Q: What stands out at this site on the target, a helix-turn-helix type 11 domain-containing protein from Planctomycetota?

A: A tyrosine on one of its helices, with arginines on one side and hydrophobic residues on the other. The structures and binding effects discussed here are computed, not measured, however reasonable they look.

Q: The binder is a nanobody, and numbering is sequential along each chain.

Target: MADIFSVEKSQLRRLMTLCRHLQPKTGTPMSQLMAKGKASRRTIYRDFVSLKEFGIKVELCQGGYYIRQSTAKCKQMFVDSLRKSLDKLIASCM

Starting design: QVQLVESGGGLVQVGGSLRLSCVVSGSDNPLSILGWYRQAPGKRREMVADIYLDGVAEYAGSVKGRFTISRDNAKKTSYLQMNNVKPEDTGVYYCRLDLRRAYWGQGTQVTVSS

Here is the predicted structure of the unmutated complex.
Amino acid sequence: MADIFSVEKSQLRRLMTLCRHLQPKTGTPMSQLMAKGKASRRTIYRDFVSLKEFGIKVELCQGGYYIRQSTAKCKQMFVDSLRKSLDKLIASCM
Amino acid sequence: QVQLVESGGGLVQVGGSLRLSCVVSGSDNPLSILGWYRQAPGKRREMVADIYLDGVAEYAGSVKGRFTISRDNAKKTSYLQMNNVKPEDTGVYYCRLDLRRAYWGQGTQVTVSS
Repeated sequence: MADIFSVEKSQLRRLMTLCRHLQPKTGTPMSQLMAKGKASRRTIYRDFVSLKEFGIKVELCQGGYYIRQSTAKCKQMFVDSLRKSLDKLIASCM
Repeated sequence: QVQLVESGGGLVQVGGSLRLSCVVSGSDNPLSILGWYRQAPGKRREMVADIYLDGVAEYAGSVKGRFTISRDNAKKTSYLQMNNVKPEDTGVYYCRLDLRRAYWGQGTQVTVSS
């Protein structure tokens, strides 16, 4: 479950960058994702786990990795997930 | 529940070969890193090999050229082919699944005898 306490600003920026470069259905090679995200292979894999918690499943084909959601949809899913987490936190404090 | 079940451990002669298997259940996220770690008596658990979904593998220096990690993504299984084993390879071998946290199997004993 992704929530406001589990996502840092720098990770969110990297997740958005990855979503933009995961658009081709032919796939994007890991080397390119590492270069664009300025992160190690292990970090990119952790980011894929984080994307899944926002509801964005990264898939692998012969050409590399891709997602089914558009960049705009990904942004909406990030906002929706974080808003829901914030609402839950506020309700628990009331 | 995530469960990892190792098999294939046992007794093997120096210079021989052994193949370990690890079946993962209870996870629907295929983008995990699968790995093998080992622990000899009196020593800390150490990395042996990791493999990513796309088949890229990383190895400890002490096993490069002798061990090969592979994965069958359809079966959610990783394999460790151990060739030309040495007495130093004796220990308990643990399967590892790296998601947001590490998940471990219960381990399988490998004993290299002369």

What comes of the binder edits Leu53Phe and Asp54Gln in CDR2?

A: Leu53 rests against target Tyr45 and Leu60, and its backbone hydrogen-bonds to Tyr45. Asp54 forms a salt bridge with target Arg41 and a hydrogen bond with Tyr65. The design comes out behind in the prediction, with no reliable placement. Glutamine cannot keep the salt bridge, which may contribute.

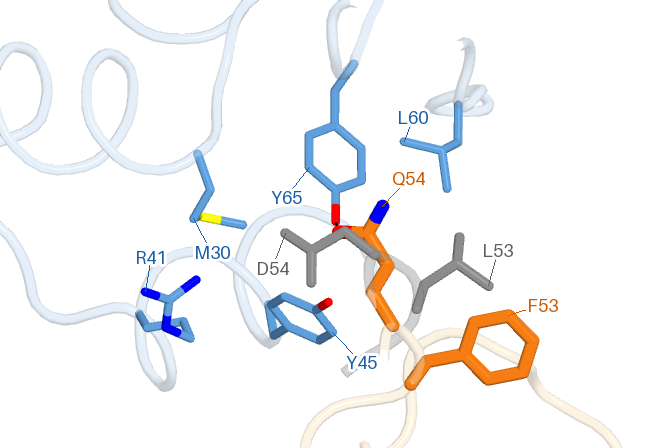
Leu53Phe and Asp54Gln near target Arg41, Tyr45, Leu60 and Tyr65, with old side chains gray, new ones orange and target residues blue. Dashes in these pictures mark polar contacts in a single prediction; only those that persist from model to model count as bonds in the text.

Q: And Tyr52Asn with Leu53Ile?

A: Binder Tyr52 lies against target Arg41 and Tyr45, beside Leu53. Predicted affinity is lower, and the binding mode is uncertain. Asparagine probably covers less surface than the ring, though isoleucine's branching could also matter.

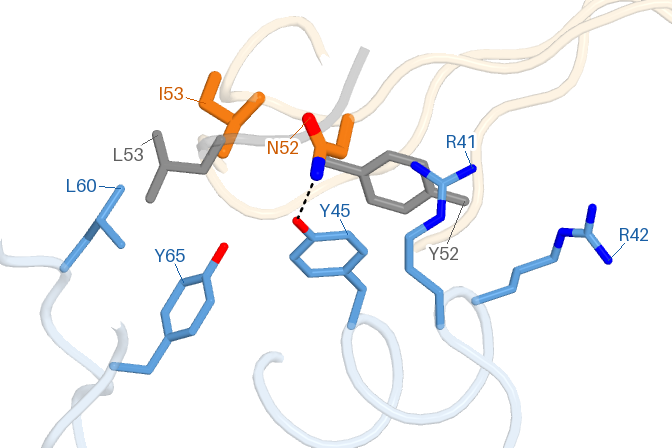
Tyr52Asn and Leu53Ile with target Arg41, Tyr45 and Leu60.

Q: What about Asn29Phe in CDR1 with Val56Thr in CDR2?

A: Asn29 only grazes target Val49 and Lys52, while Val56 contacts target Arg41. Predicted binding is essentially unchanged, so neither edit is kept. Phe29 finds no lasting partner, and Thr56, shaped much like valine, still meets Arg41.

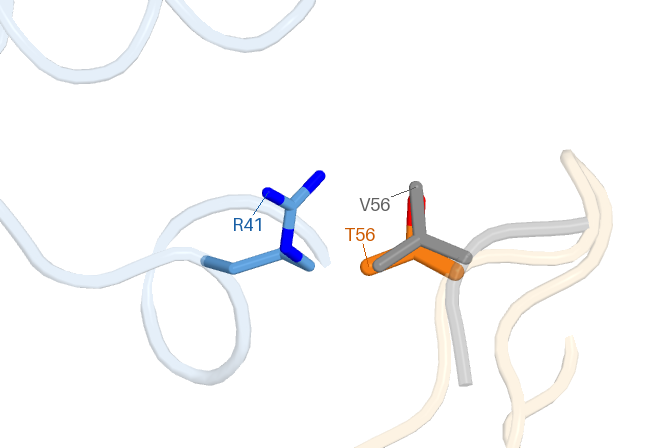
Val56Thr beside target Arg41.

Q: How does Tyr52Ile with Asp54Tyr fare?

A: Both original residues engage target Arg41, one by packing and one by charge. This design scores below the start and has no clear docking position. Disturbing both contacts at once is a plausible cause.

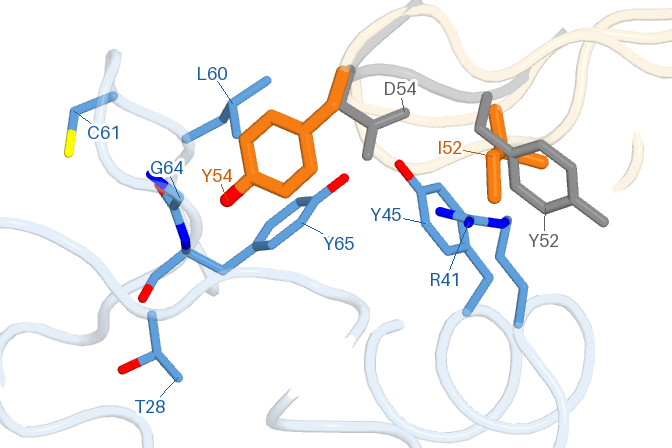
Tyr52Ile and Asp54Tyr, overlaid on the earlier pose, near target Arg41, Tyr45 and Tyr65.

Q: And Tyr52Met with Val56Asp?

A: Tyr52 and Val56 both lean on target Arg41. Predicted binding is reduced, and no trustworthy complex emerges. Aspartate might have paired with the arginine, but perhaps that cannot repay the loss of ring and valine packing.

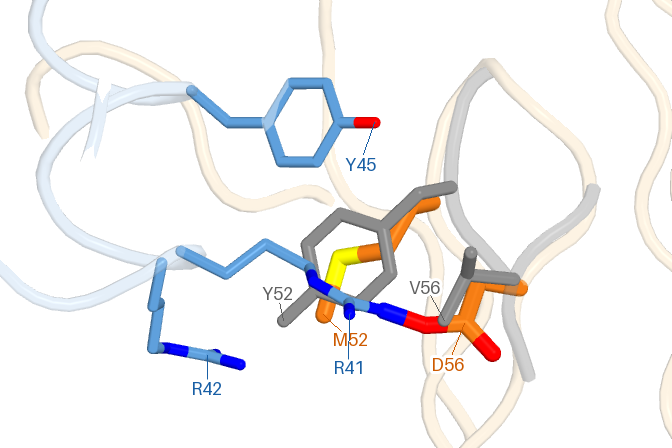
Tyr52Met and Val56Asp with target Arg41, Arg42 and Tyr45.

Q: What do Leu31Gly and Ile33Leu do in CDR1?

A: Leu31 sits on a hydrophobic patch of target Phe48, Val58 and Tyr65, and Ile33 touches target Arg42 and Tyr45. The prediction puts this design behind, with its orientation unresolved. Glycine presumably leaves the patch bare, although the other edit may share the blame.

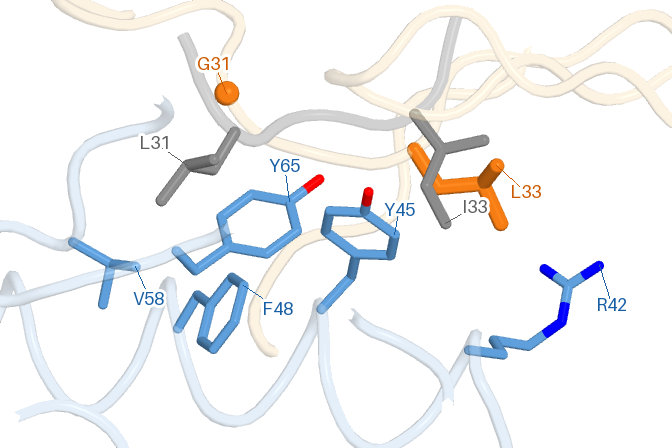
Leu31Gly and Ile33Leu facing target Arg42, Tyr45, Phe48, Val58 and Tyr65.

Q: And Leu31Val with Ile33Pro?

A: These replace the same hydrophobic contacts, to the patch and to target Arg42 and Tyr45. Predicted affinity is lower, without a dependable pose. Valine has less reach, and proline may distort the backbone.

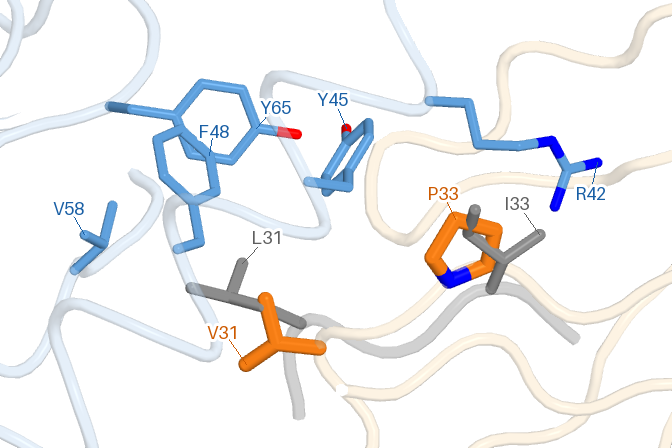
Leu31Val and Ile33Pro facing target Arg42, Tyr45, Phe48, Val58 and Tyr65.

Q: What about Leu53Tyr with Arg100Val in CDR3?

A: Leu53 contacts target Tyr45 and Leu60, and Arg100 forms a salt bridge with target Glu53. The design scores above the start and becomes the current lead. Tyr53 keeps both packing partners, the backbone hydrogen bond to Tyr45 shifts to binder Asp54, and Val100 meets target Val49. Added hydrophobic contact may outweigh the lost bridge, but neither edit can be credited alone.

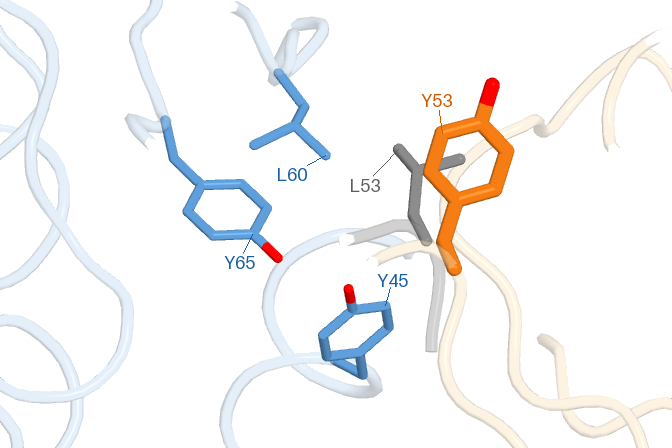
Leu53Tyr with target Tyr45, Leu60 and Tyr65.

Q: From there, what do Asp28Arg and Ser32Ala do?

A: In the current lead, Asp28 just brushes target Lys52, and Ser32 hardly reaches target Tyr45. Predicted binding is improved, and both edits carry forward. Arg28 hydrogen-bonds to Lys52 through the backbone, while Ala32 has no persistent contact. Binder Asp54 gains packing and a hydrogen bond with Tyr45 but loses target Tyr65, and binder Asp98 reaches target Arg46. The benefit may come from how the loops settle.

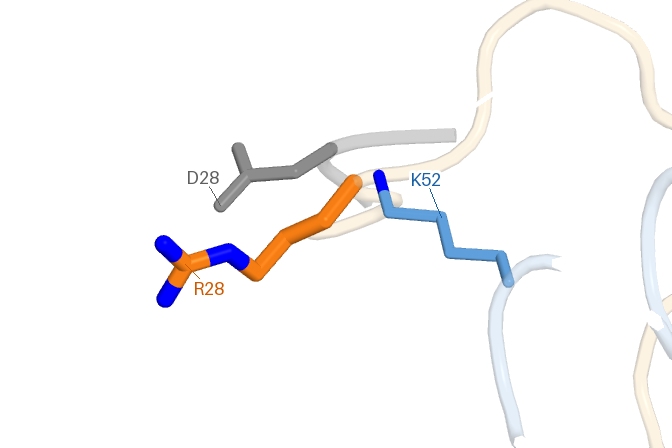
Asp28Arg beside target Lys52.

Q: And Leu31Ser alone?

A: Leu31 now lies on target Phe48 and Val58. Predicted affinity is far lower, and the nanobody has no well-defined position. This single edit suggests that a small polar side chain cannot cover the hydrophobic patch.

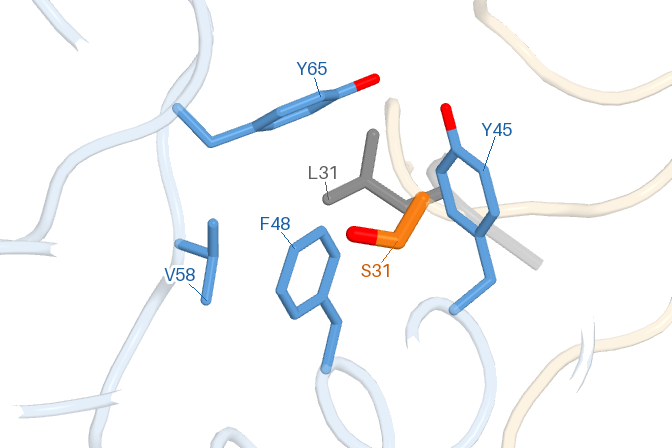
Leu31Ser facing target Tyr45, Phe48, Val58 and Tyr65.

Q: How about Tyr53His with Asp54Asn?

A: Tyr53 contacts target Tyr45 and Leu60, while Asp54 pairs with target Arg41 and hydrogen-bonds to Tyr45. The design scores far below the current lead, with no convincing pose. Asparagine keeps the shape but drops the charge, and histidine is smaller and more polar, so either could be responsible.

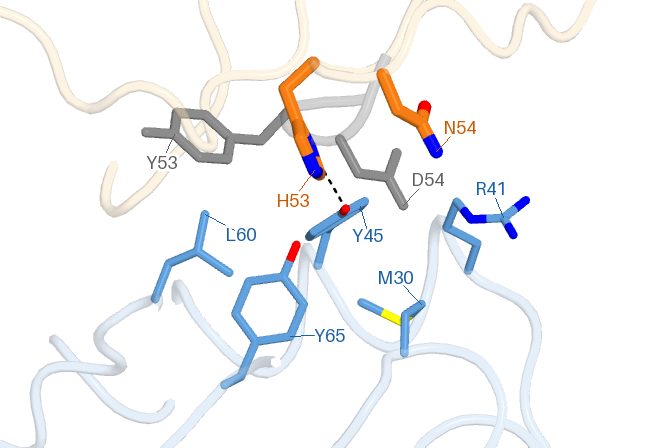
Tyr53His and Asp54Asn near target Arg41, Tyr45 and Leu60.

Q: And Tyr52Asp with Tyr53Met?

A: Tyr52 now spans target Arg41, Arg42 and Tyr45, with Tyr53 on Tyr45 and Leu60. Predicted binding is greatly reduced, leaving the interface undefined. An acid near the arginines apparently cannot make up for removing both rings.

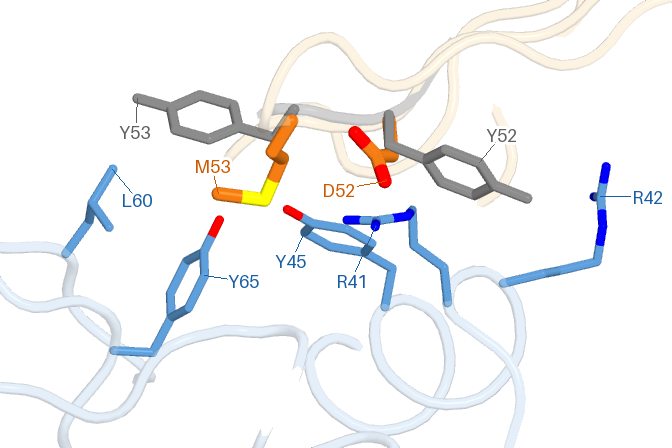
Tyr52Asp and Tyr53Met, overlaid on the earlier pose, near target Arg41, Arg42, Tyr45 and Leu60.

Q: What does Leu31Trp do alone?

A: It replaces the leucine resting on target Phe48 and Val58. The design comes out ahead in the prediction and becomes the current lead. Trp31 keeps those partners and adds target Tyr45 and Tyr65, so its broad ring probably covers the patch better. Binder Leu99 also settles against target Arg42 and Tyr45, with a backbone hydrogen bond to Arg46. In exchange, binder Ile33 leaves Tyr45, Tyr53 leaves Leu60, and Asp50 loses its bridge to Arg42.

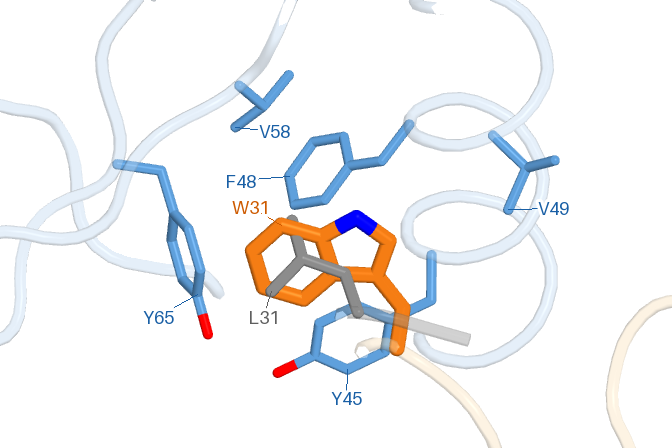
Leu31Trp with target Tyr45, Phe48, Val58 and Tyr65.

Q: And Tyr52Met with Leu99Tyr?

A: Tyr52 contacts target Arg41, Arg42 and Tyr45, while Leu99 lies along Arg42, Tyr45 and Arg46. Predicted affinity is lower. Met52 keeps the same partners, but Tyr99 moves to target Val49 and Glu53. Binder Asp98 loses its bridge to Arg42 and Val100 loses Val49, although Asp50 regains Arg42. The rearranged CDR3 may be the cost.

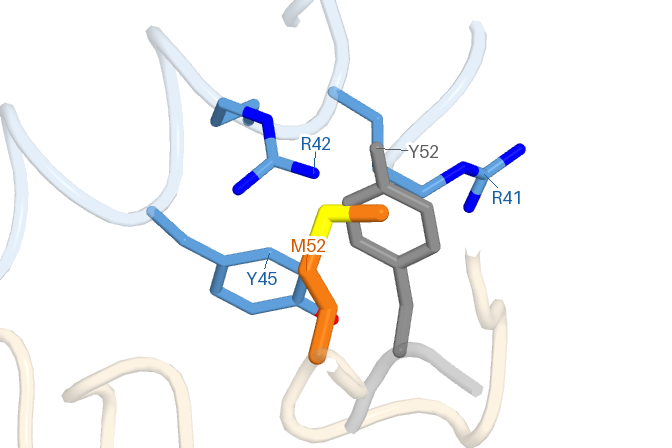
Tyr52Met with target Arg41, Arg42 and Tyr45.

Q: What about Tyr53Leu with Leu99His?

A: Both original residues touch target Tyr45, and Leu99 also meets Arg42 and Arg46. This design falls far behind in the prediction and cannot be placed reliably. Leucine served at 53 in the starting design, so suspicion falls more on histidine at 99, without proof.

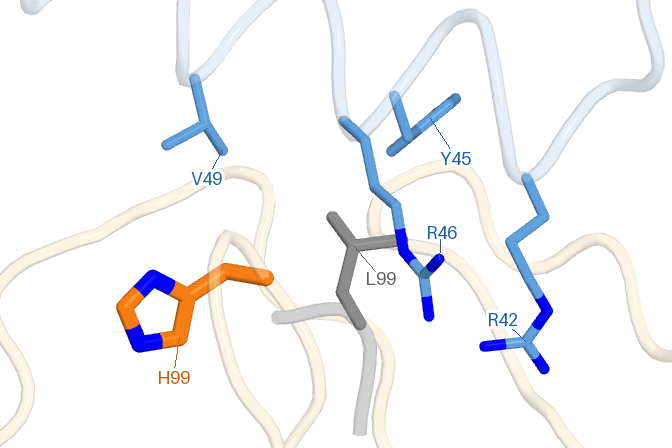
Leu99His near target Arg42, Tyr45 and Arg46.

Q: And Asn29Gln with Val56Thr?

A: Asn29 skims target Val49, and Val56 rests on target Arg41. The design scores about level, so the current lead stays. Gln29 reaches Val49 and Thr56 keeps Arg41, but binder Asp54 loosens from target Tyr45 and Leu99 leaves target Arg42. Gains and losses may cancel.

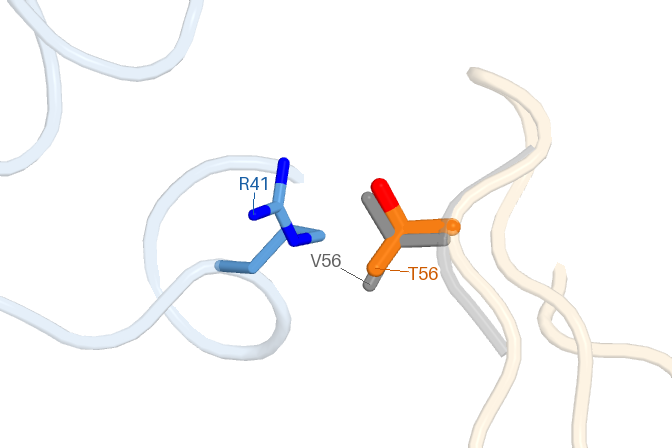
Val56Thr next to target Arg41.

Q: How does Arg28Ser with Asp54Glu fare?

A: Arg28 is now only lightly touching target Lys52, while Asp54 engages target Arg41 and Tyr45. Predicted binding is reduced. Ser28 has no stable contact, whereas Glu54 keeps aspartate's interactions and adds a hydrogen bond to target Tyr65. Binder Asp50 and Tyr53 gain contacts too, but Leu99 loses its packing on target Arg42, Tyr45 and Arg46, which may outweigh those gains.

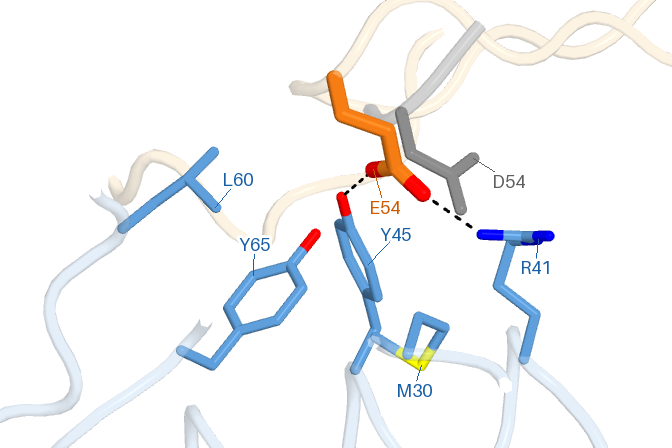
Asp54Glu with target Arg41, Tyr45 and Tyr65.

Q: And Asp50Ser with Tyr53Phe?

A: Asp50, in CDR2, has no consistent partner by now, and Tyr53 rests on target Tyr45. Predicted affinity is higher, making this the current lead. Ser50 likewise stays clear of the target, while Phe53 contacts Tyr45 and regains target Leu60. A ring without the hydroxyl may suit that leucine better, though removing an unpaired charge could also help.

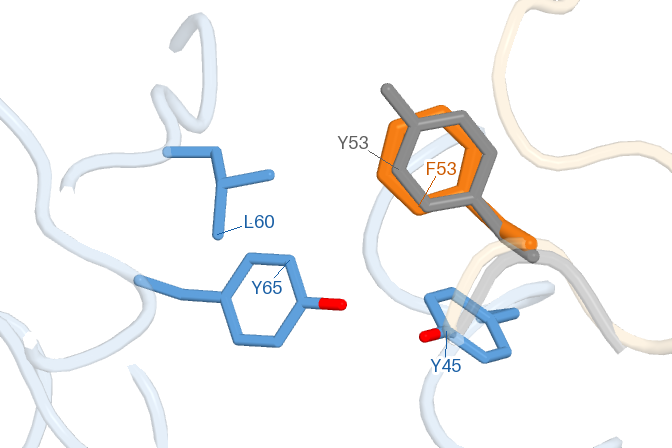
Tyr53Phe with target Tyr45, Leu60 and Tyr65.

Q: Which design is best overall?

A: That one, which scores far above the start and has a confidently predicted interface. It carries Asp28Arg, Leu31Trp, Ser32Ala, Asp50Ser, Leu53Phe and Arg100Val.

Final design: QVQLVESGGGLVQVGGSLRLSCVVSGSRNPWAILGWYRQAPGKRREMVASIYFDGVAEYAGSVKGRFTISRDNAKKTSYLQMNNVKPEDTGVYYCRLDLVRAYWGQGTQVTVSS

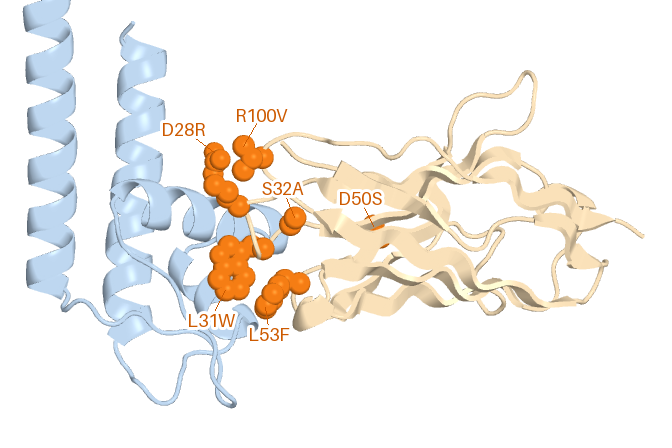
The final complex, with the target pale blue, the binder pale orange and side chains that differ from the start as orange spheres.

Q: So what does this target want from a binder?

A: The predictions favor surrounding target Tyr45 with aromatic and hydrophobic side chains. The clearest case is binder position 31, where tryptophan also covers target Phe48, Val58 and Tyr65. Tyrosine at 52 and phenylalanine at 53 extend the packing to target Arg41, Arg42 and Leu60, while leucine at 99 and valine at 100 follow the helix past Arg46 to Val49.

They also favor binder Asp54 and Asp98 opposite target Arg41 and Arg42, with Ile33 and Val56 packed against those arginines. Position 29 seems tolerant, and 56 accepts threonine.

The predictions argue against a small or polar residue at 31, replacing Tyr52 or Asp54, and displacing Leu99. Only position 31 is tested by single edits, so the other preferences are less certain.